Interviewer: The target is the preprotein translocase subunit TatB, from Ligilactobacillus.

Its sequence is: MGRTITEADLEEASLKAMNELIQQHQLADKQIAANILKVTKGTTGPSLDDLDQQLEDQQLLLLSMSTHNKNVEQLTEQVQALRKQREQLIQQEIDHDIKRSNLKNIQSFFQTYQGGLTKFDEKLVRLLIEKITIFKSKIEFTFKDGEVITIKA

The starting minibinder is: DEARIEIRLPPGKSSLAAYLAAYEYAVEKAEEDREGEPVLDDRFRKNPDGTWTFRDPGAGIDLTFTLN

Here is the predicted structure of the unmutated complex.
Amino acid sequence: MGRTITEADLEEASLKAMNELIQQHQLADKQIAANILKVTKGTTGPSLDDLDQQLEDQQLLLLSMSTHNKNVEQLTEQVQALRKQREQLIQQEIDHDIKRSNLKNIQSFFQTYQGGLTKFDEKLVRLLIEKITIFKSKIEFTFKDGEVITIKA
Amino acid sequence: DEARIEIRLPPGKSSLAAYLAAYEYAVEKAEEDREGEPVLDDRFRKNPDGTWTFRDPGAGIDLTFTLN
Repeated sequence: MGRTITEADLEEASLKAMNELIQQHQLADKQIAANILKVTKGTTGPSLDDLDQQLEDQQLLLLSMSTHNKNVEQLTEQVQALRKQREQLIQQEIDHDIKRSNLKNIQSFFQTYQGGLTKFDEKLVRLLIEKITIFKSKIEFTFKDGEVITIKA
Repeated sequence: DEARIEIRLPPGKSSLAAYLAAYEYAVEKAEEDREGEPVLDDRFRKNPDGTWTFRDPGAGIDLTFTLN
């Protein structure tokens, strides 16, 4: 079983996987540019600024209605709905920012290491690789851009 | 051929060597549990699917494995 894999074996496999990623990039530059465009396509609907403005307006209205002893239940539900929509949009923007940053890191890696890597660098592993899955006869490297490269053990 | 070890590399300082050492420790403890000595280390979780998870956020360790 692959449970007795050594640090050197894992380092060597990581180096091979990163070099295969470089080689694939040299053959498919247009696909990487298209993937960056696909990941960074904007969302539709109101912007975060628009939702913040709507939320502020309705919170002020809610305060005014509460002060004047008006029915606030419907307005409270509207405010809660806007807050939920705002939370969803913020999460979407965080997810897009993370993906964009990961793709930029990988793009910078290709620009820096066009000639390939000759030695293992732990910092590159952490920058580029999301997870490593070790099987009985192979090691699978999942990169942060979604690319998966498999090295036979 | 099922996955034996999954190593997640969160931002942090843990090395591949630290992950292999954690895996050896975690396998030893999971085997003790299978032989009737419950693991009292709260970093361990025995998952419903039969895998084990060892998580140490302070050391930057997050691994999932199977006993075979």

Designer: All the structures and binding effects discussed here are computed, not measured.

Interviewer: What is the expected affinity change when the binder takes E2K, E6N and L9Y?

Designer: None to speak of, so the start remains the running best. Binder L9 packs against target I129 and I132, whereas Y9 lies against V125 and R126 and hydrogen-bonds to E122, keeping the backbone bond to E130. Binder N6 gains a hydrogen bond to target T133, and position 2 stays peripheral. The gains may simply offset the lost packing.

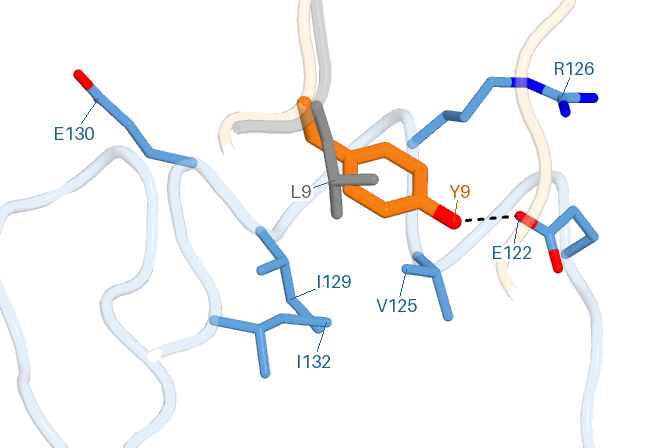
L9Y is shown with the old side chain gray, the new one orange, and target E122, V125, R126, I129, E130 and I132 blue. In every panel, a dashed line is a polar contact in that particular model; a bond that most other predictions lack is treated as absent in the text.

Interviewer: Is predicted binding preserved with R8Q, G12Y and N68Y?

Designer: No, it's reduced. Binder R8 rests against target K131 despite their like charges, G12 grazes target R126, and N68 has no stable contact. The variant cannot be placed reliably, so contacts don't reveal which swap hurts.

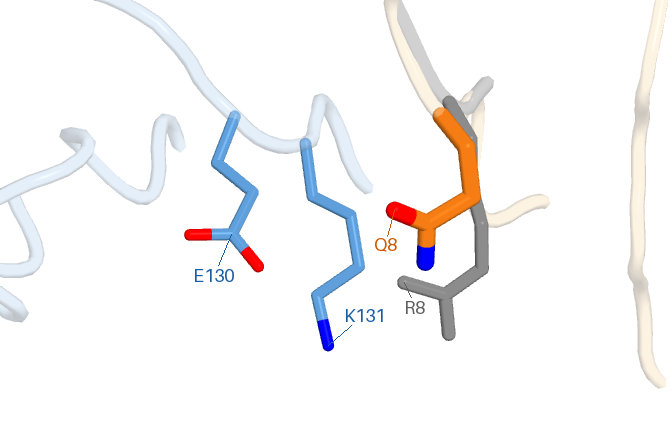
R8Q is shown beside target E130 and K131.

Interviewer: Is the A3P, S15V and A17R variant predicted to bind more strongly?

Designer: No, it is predicted to bind more weakly. Binder A3 sits against target F135, A17 against E7, and S15 near E122 and R126. Proline restricts the backbone and arginine needs room, but without a dependable pose these are only possible causes.

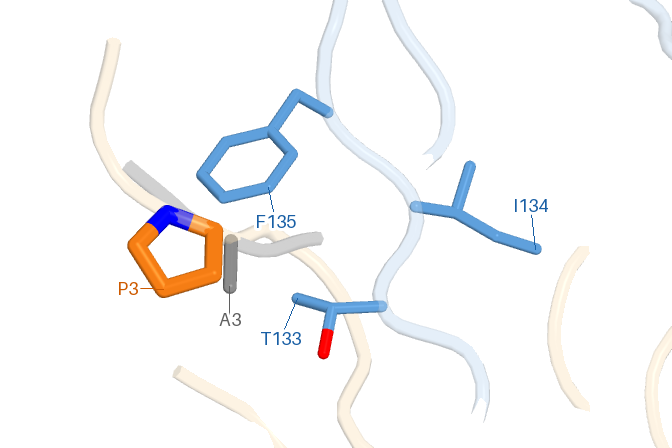
A3P is shown with target T133, I134 and F135.

Interviewer: What affinity change is expected from I7Y, G12W and Y23E?

Designer: A decrease. Binder I7 pairs backbone to backbone with target I132, while G12 and Y23 only brush target R126 and R3. The new aromatic rings may crowd the interface, though the variant's placement is uncertain.

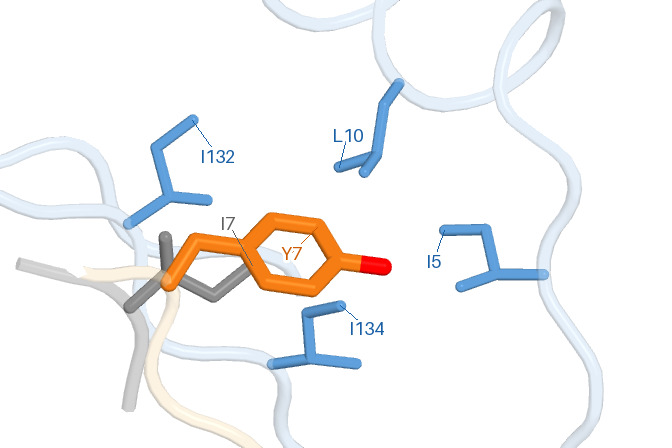
I7Y is shown among target I5, L10, I132 and I134.

Interviewer: Does modelled binding hold up with D1R?

Designer: Yes, it's essentially preserved, and the swap isn't kept. Binder D1 hydrogen-bonds to target S137, whereas R1 just grazes F135. That terminal bond seems to matter little.

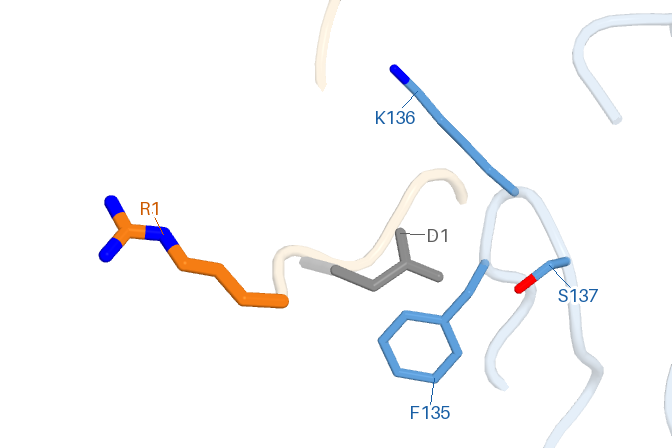
D1R is shown near target F135, K136 and S137.

Interviewer: Is A3Y predicted to strengthen binding?

Designer: Yes, and it becomes the running best. Binder A3 lies against target F135. Y3 instead packs with target R3 and K136 and makes a backbone hydrogen bond to K136. The broad ring may help anchor the loop leading into the binder's first strand.

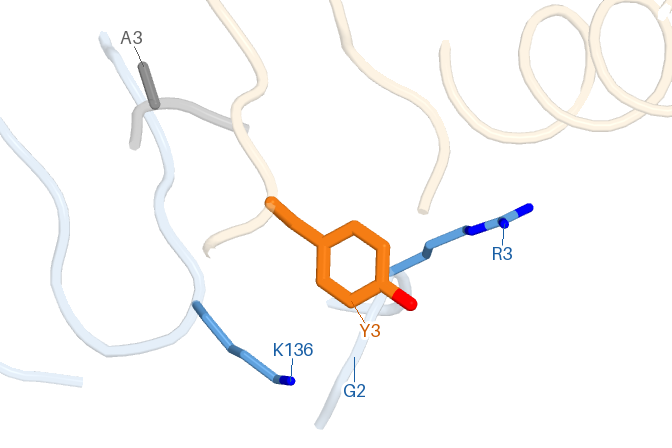
A3Y is shown with target G2, R3 and K136, with the old binder laid onto the new pose.

Interviewer: What is the expected effect of adding S14W and V27Q?

Designer: A large drop in predicted affinity, with no trustworthy pose. Binder S14 sits in a loop skimming target E122 and R126, and V27, in the helix, has no lasting target contact. Tryptophan may not fit, or glutamine may disturb the fold.

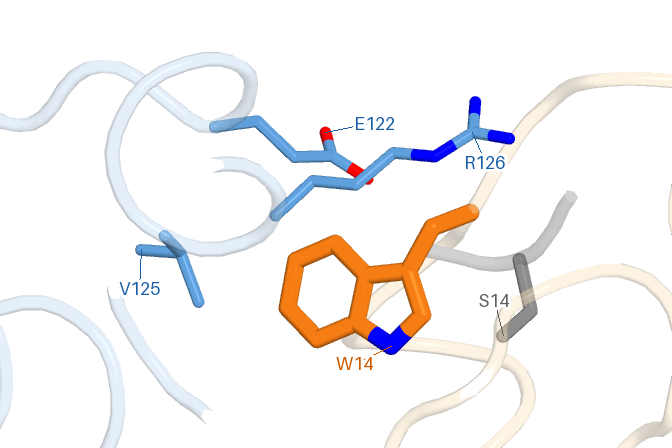
S14W is shown beside target E122, V125 and R126.

Interviewer: Is predicted binding preserved with L20F?

Designer: No, it's reduced. From the binder's helix, L20 nestles against target E7 and L10. The variant has no reliable placement, but this single swap suggests that being hydrophobic isn't enough here: a rigid ring may be a poor fit.

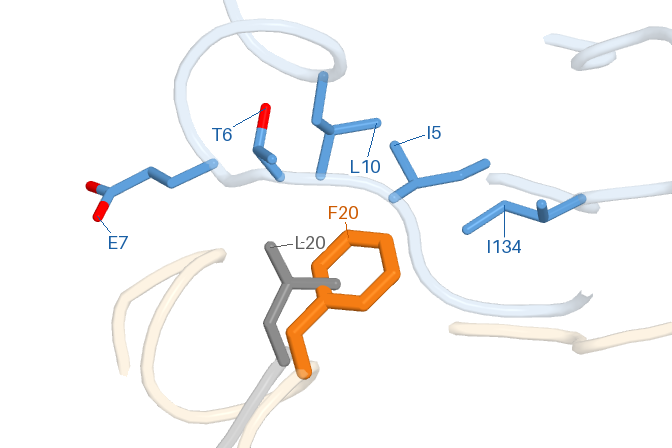
L20F is shown with target I5, T6, E7, L10 and I134.

Interviewer: Is the binder's I5L variant predicted to bind more strongly?

Designer: Yes, and it is carried forward. Both residues pack against target I134 and pair with its backbone, so the local contacts don't explain the gain. Leucine's different branching may let the strand settle better. Elsewhere, binder D1 picks up contacts with target K136 and S137, and binder S15 with target E122.

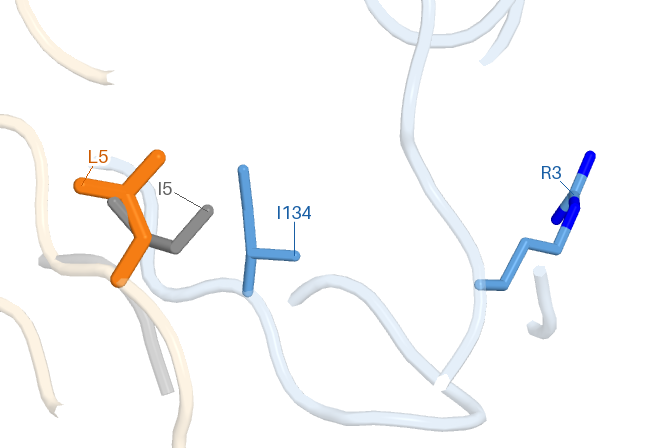
Binder I5L is shown with target R3 and I134.

Interviewer: What affinity change is expected from E2P and E24R?

Designer: An increase, and both join the running best. Binder E24 has no stable partner, but R24 forms a salt bridge with target E7, plausibly a better charge match. P2 gives up a backbone bond to target K136, and binder D1 loses its hydrogen bonds, while binder P10 and S14 gain backbone bonds to target R126. Neither swap can take sole credit.

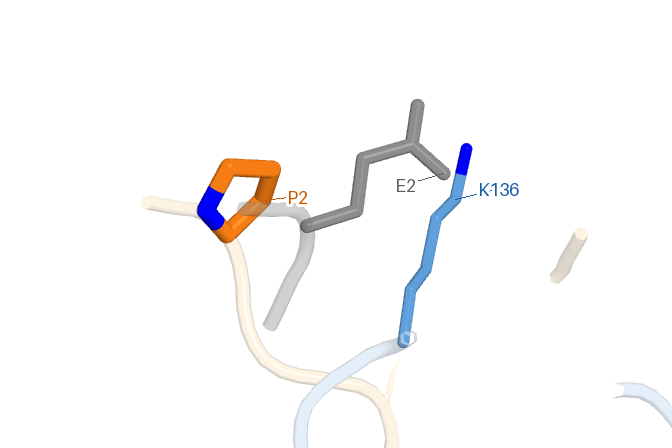
E2P is shown beside target K136.

Interviewer: Does computed binding hold up with L5R, L20Y and R24A?

Designer: No, it's greatly reduced, and no convincing pose emerges. Binder L5 packs against target I134, L20 against T6, E7 and L10, and R24 pairs with E7. Putting charge at a hydrophobic contact, enlarging position 20 and removing the salt bridge could each contribute.

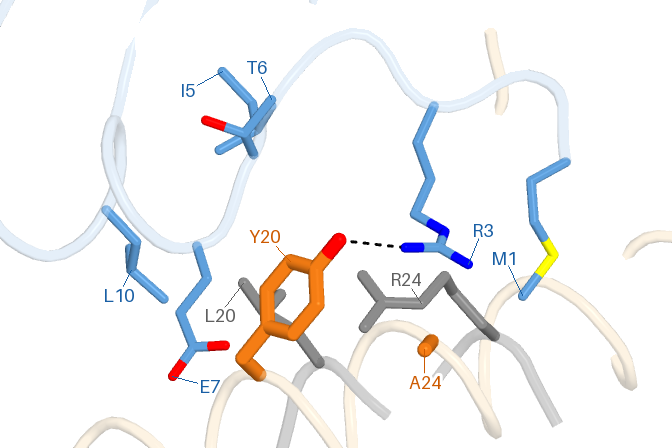
L20Y and R24A are shown with target M1, R3, I5, T6, E7 and L10.

Interviewer: Is the P10F and R24E variant predicted to bind more strongly?

Designer: No, its predicted binding is far weaker. Binder F10 lacks proline's backbone bond to target R126, and E24 loses the salt bridge to target E7, which it may repel. Binder R4 also loses its backbone pairing with target I134, suggesting that the disturbance spreads along the strand.

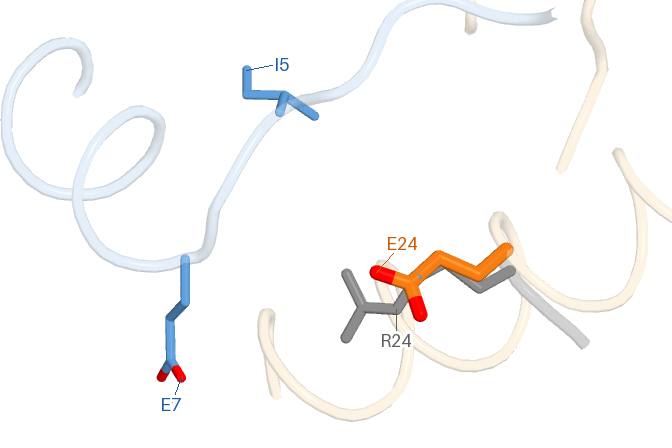
R24E is shown with target I5 and E7.

Interviewer: What is the expected affinity change for R4N with A17Y?

Designer: A large decrease. Binder R4 bonds to the backbones of target R3 and I134 and lies against F135 and K136, while N4 holds none of these. Binder Y17 still meets target E7, as alanine does, but the nearby loop loses contacts with target E122 and R126. Either swap could be responsible.

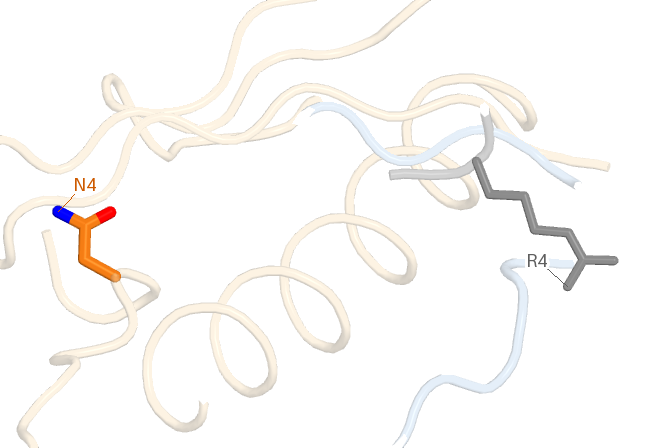
R4N is shown with the old binder laid onto the new pose and no target residue close enough to draw.

Interviewer: Is predicted binding preserved with Y3Q and L5I?

Designer: No, it falls sharply. Binder Y3, by now against target T133 and F135, gives way to a glutamine contacting target M1, G2, R3 and K136. Binder I5 keeps the contacts with target I134, but R4 loses its pairing there. Undoing the earlier leucine swap probably contributes, and the new contacts don't appear to compensate.

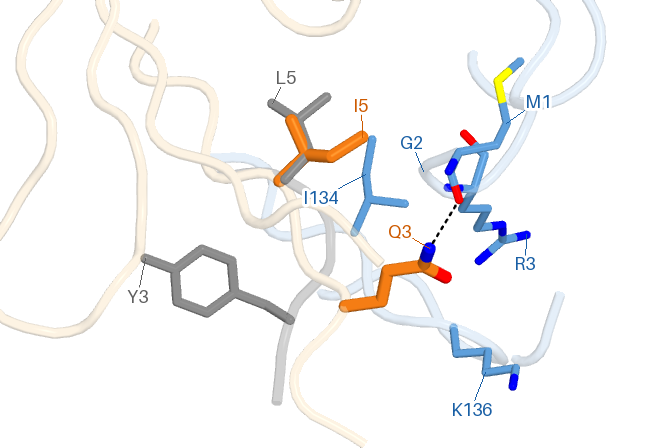
Y3Q and L5I are shown with target M1, G2, R3, I134 and K136, with the old binder laid onto the new pose.

Interviewer: Are P10E, G12Q and L16I together predicted to strengthen binding?

Designer: No, they are predicted to weaken it greatly. Binder P10 and G12 both make backbone bonds to target R126, and their replacements lose them. Proline and glycine may give this loop its shape. Binder I16 still meets target L10, F120 and E122, but lacks leucine's packing against V125.

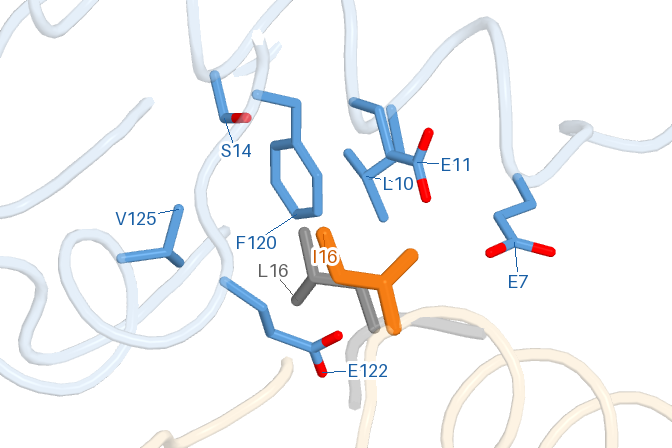
L16I is shown among target residues including L10, F120, E122 and V125.

Interviewer: What affinity change is expected from W52F?

Designer: A decrease. Neither residue, on the binder's third strand, makes steady contact with the target. Yet binder R4 loses its bond to target R3, and binder L16 its packing with target V125. The larger ring may support the fold that positions them.

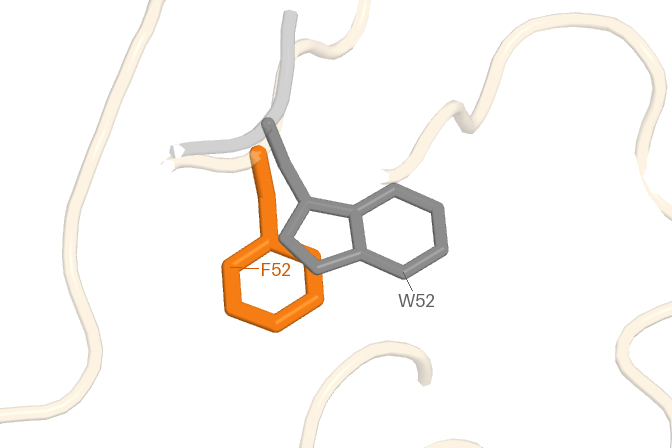
W52F is shown with no target residue close enough to draw.

Interviewer: Is modelled binding preserved with I7M, L40D and K46R?

Designer: Preserved and improved, so all three enter the running best. Binder M7 keeps the backbone bond to target I132 and adds packing against L10 and I132, a hydrophobic patch that may suit its flexible side chain. Binder L9 also gains packing with target I132, and N68 a backbone bond to target M1, while R4 and L20 lose contact with target R3 and T6. Positions 40 and 46 stay off the interface, making methionine the likeliest contributor, though no trial isolates it.

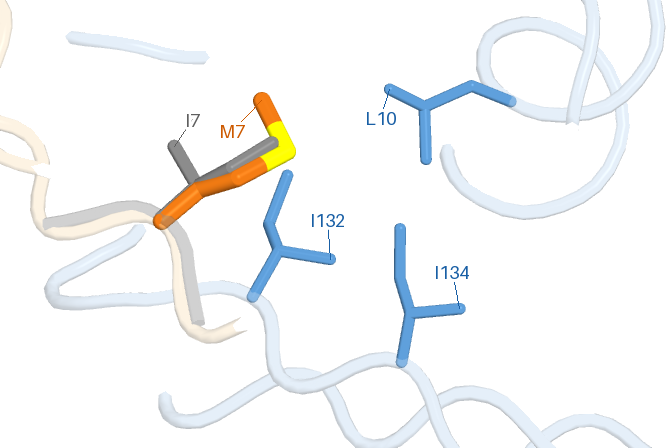
I7M is shown with target L10, I132 and I134.

Interviewer: Is S15L predicted to bind more strongly?

Designer: No, its predicted binding is far weaker. Binder S15 sits against target E122, just before the binder's helix, and the leucine variant has no credible pose. A small polar residue may be needed to fit there or to cap the helix.

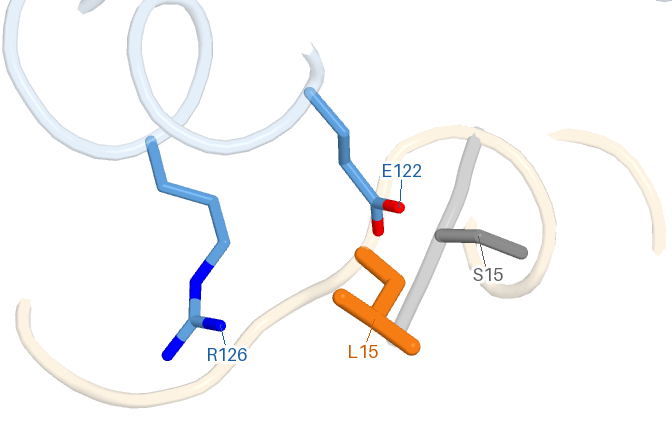
S15L is shown beside target E122 and R126.

Interviewer: Which design is best overall?

Designer: The one carrying E2P, A3Y, I5L, I7M, E24R, L40D and K46R. It is predicted to be far better than the start, with a confidently modelled interface.

Its sequence is: DPYRLEMRLPPGKSSLAAYLAAYRYAVEKAEEDREGEPVDDDRFRRNPDGTWTFRDPGAGIDLTFTLN

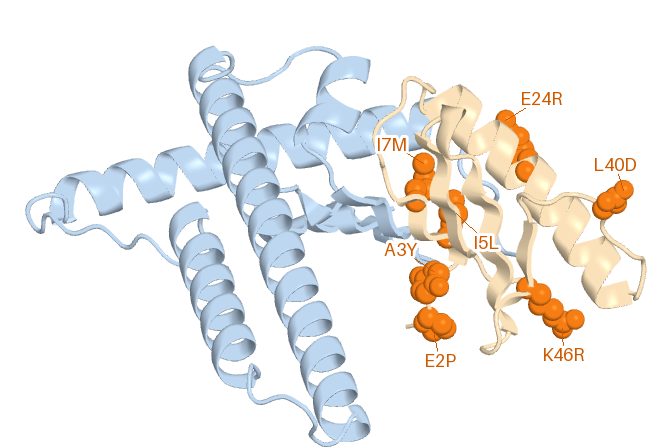
The whole final complex is shown with the target pale blue, the binder pale orange, and side chains that differ from the start as orange spheres.

Interviewer: What does this target want from a binder?

Designer: The predictions favor a strand whose backbone pairs with target I134, I132 and E130, through binder positions 4, 5, 7 and 9. They favor tyrosine at 3 and leucine at 5, each supported by a single swap. Arginine at 4, lying against target F135, and a flexible hydrophobic methionine at 7 are supported only by combined swaps. Position 9 tolerates tyrosine in one combination.

On the binder's helix, they favor leucines at 16 and 20 around target L10, with L16 also reaching F120 and V125, and they retain a small alanine at 17. Arginine at 24 looks useful near target E7, although that salt bridge isn't among the final design's contacts. In the loop facing target E122 and R126, they favor keeping binder P10, G12 and the small serines at 14 and 15.

The predictions argue against bulky residues in that loop, aromatic rings at 20, and changes that loosen the strand pairing. They also argue against shrinking binder W52, which seems to matter without touching the target.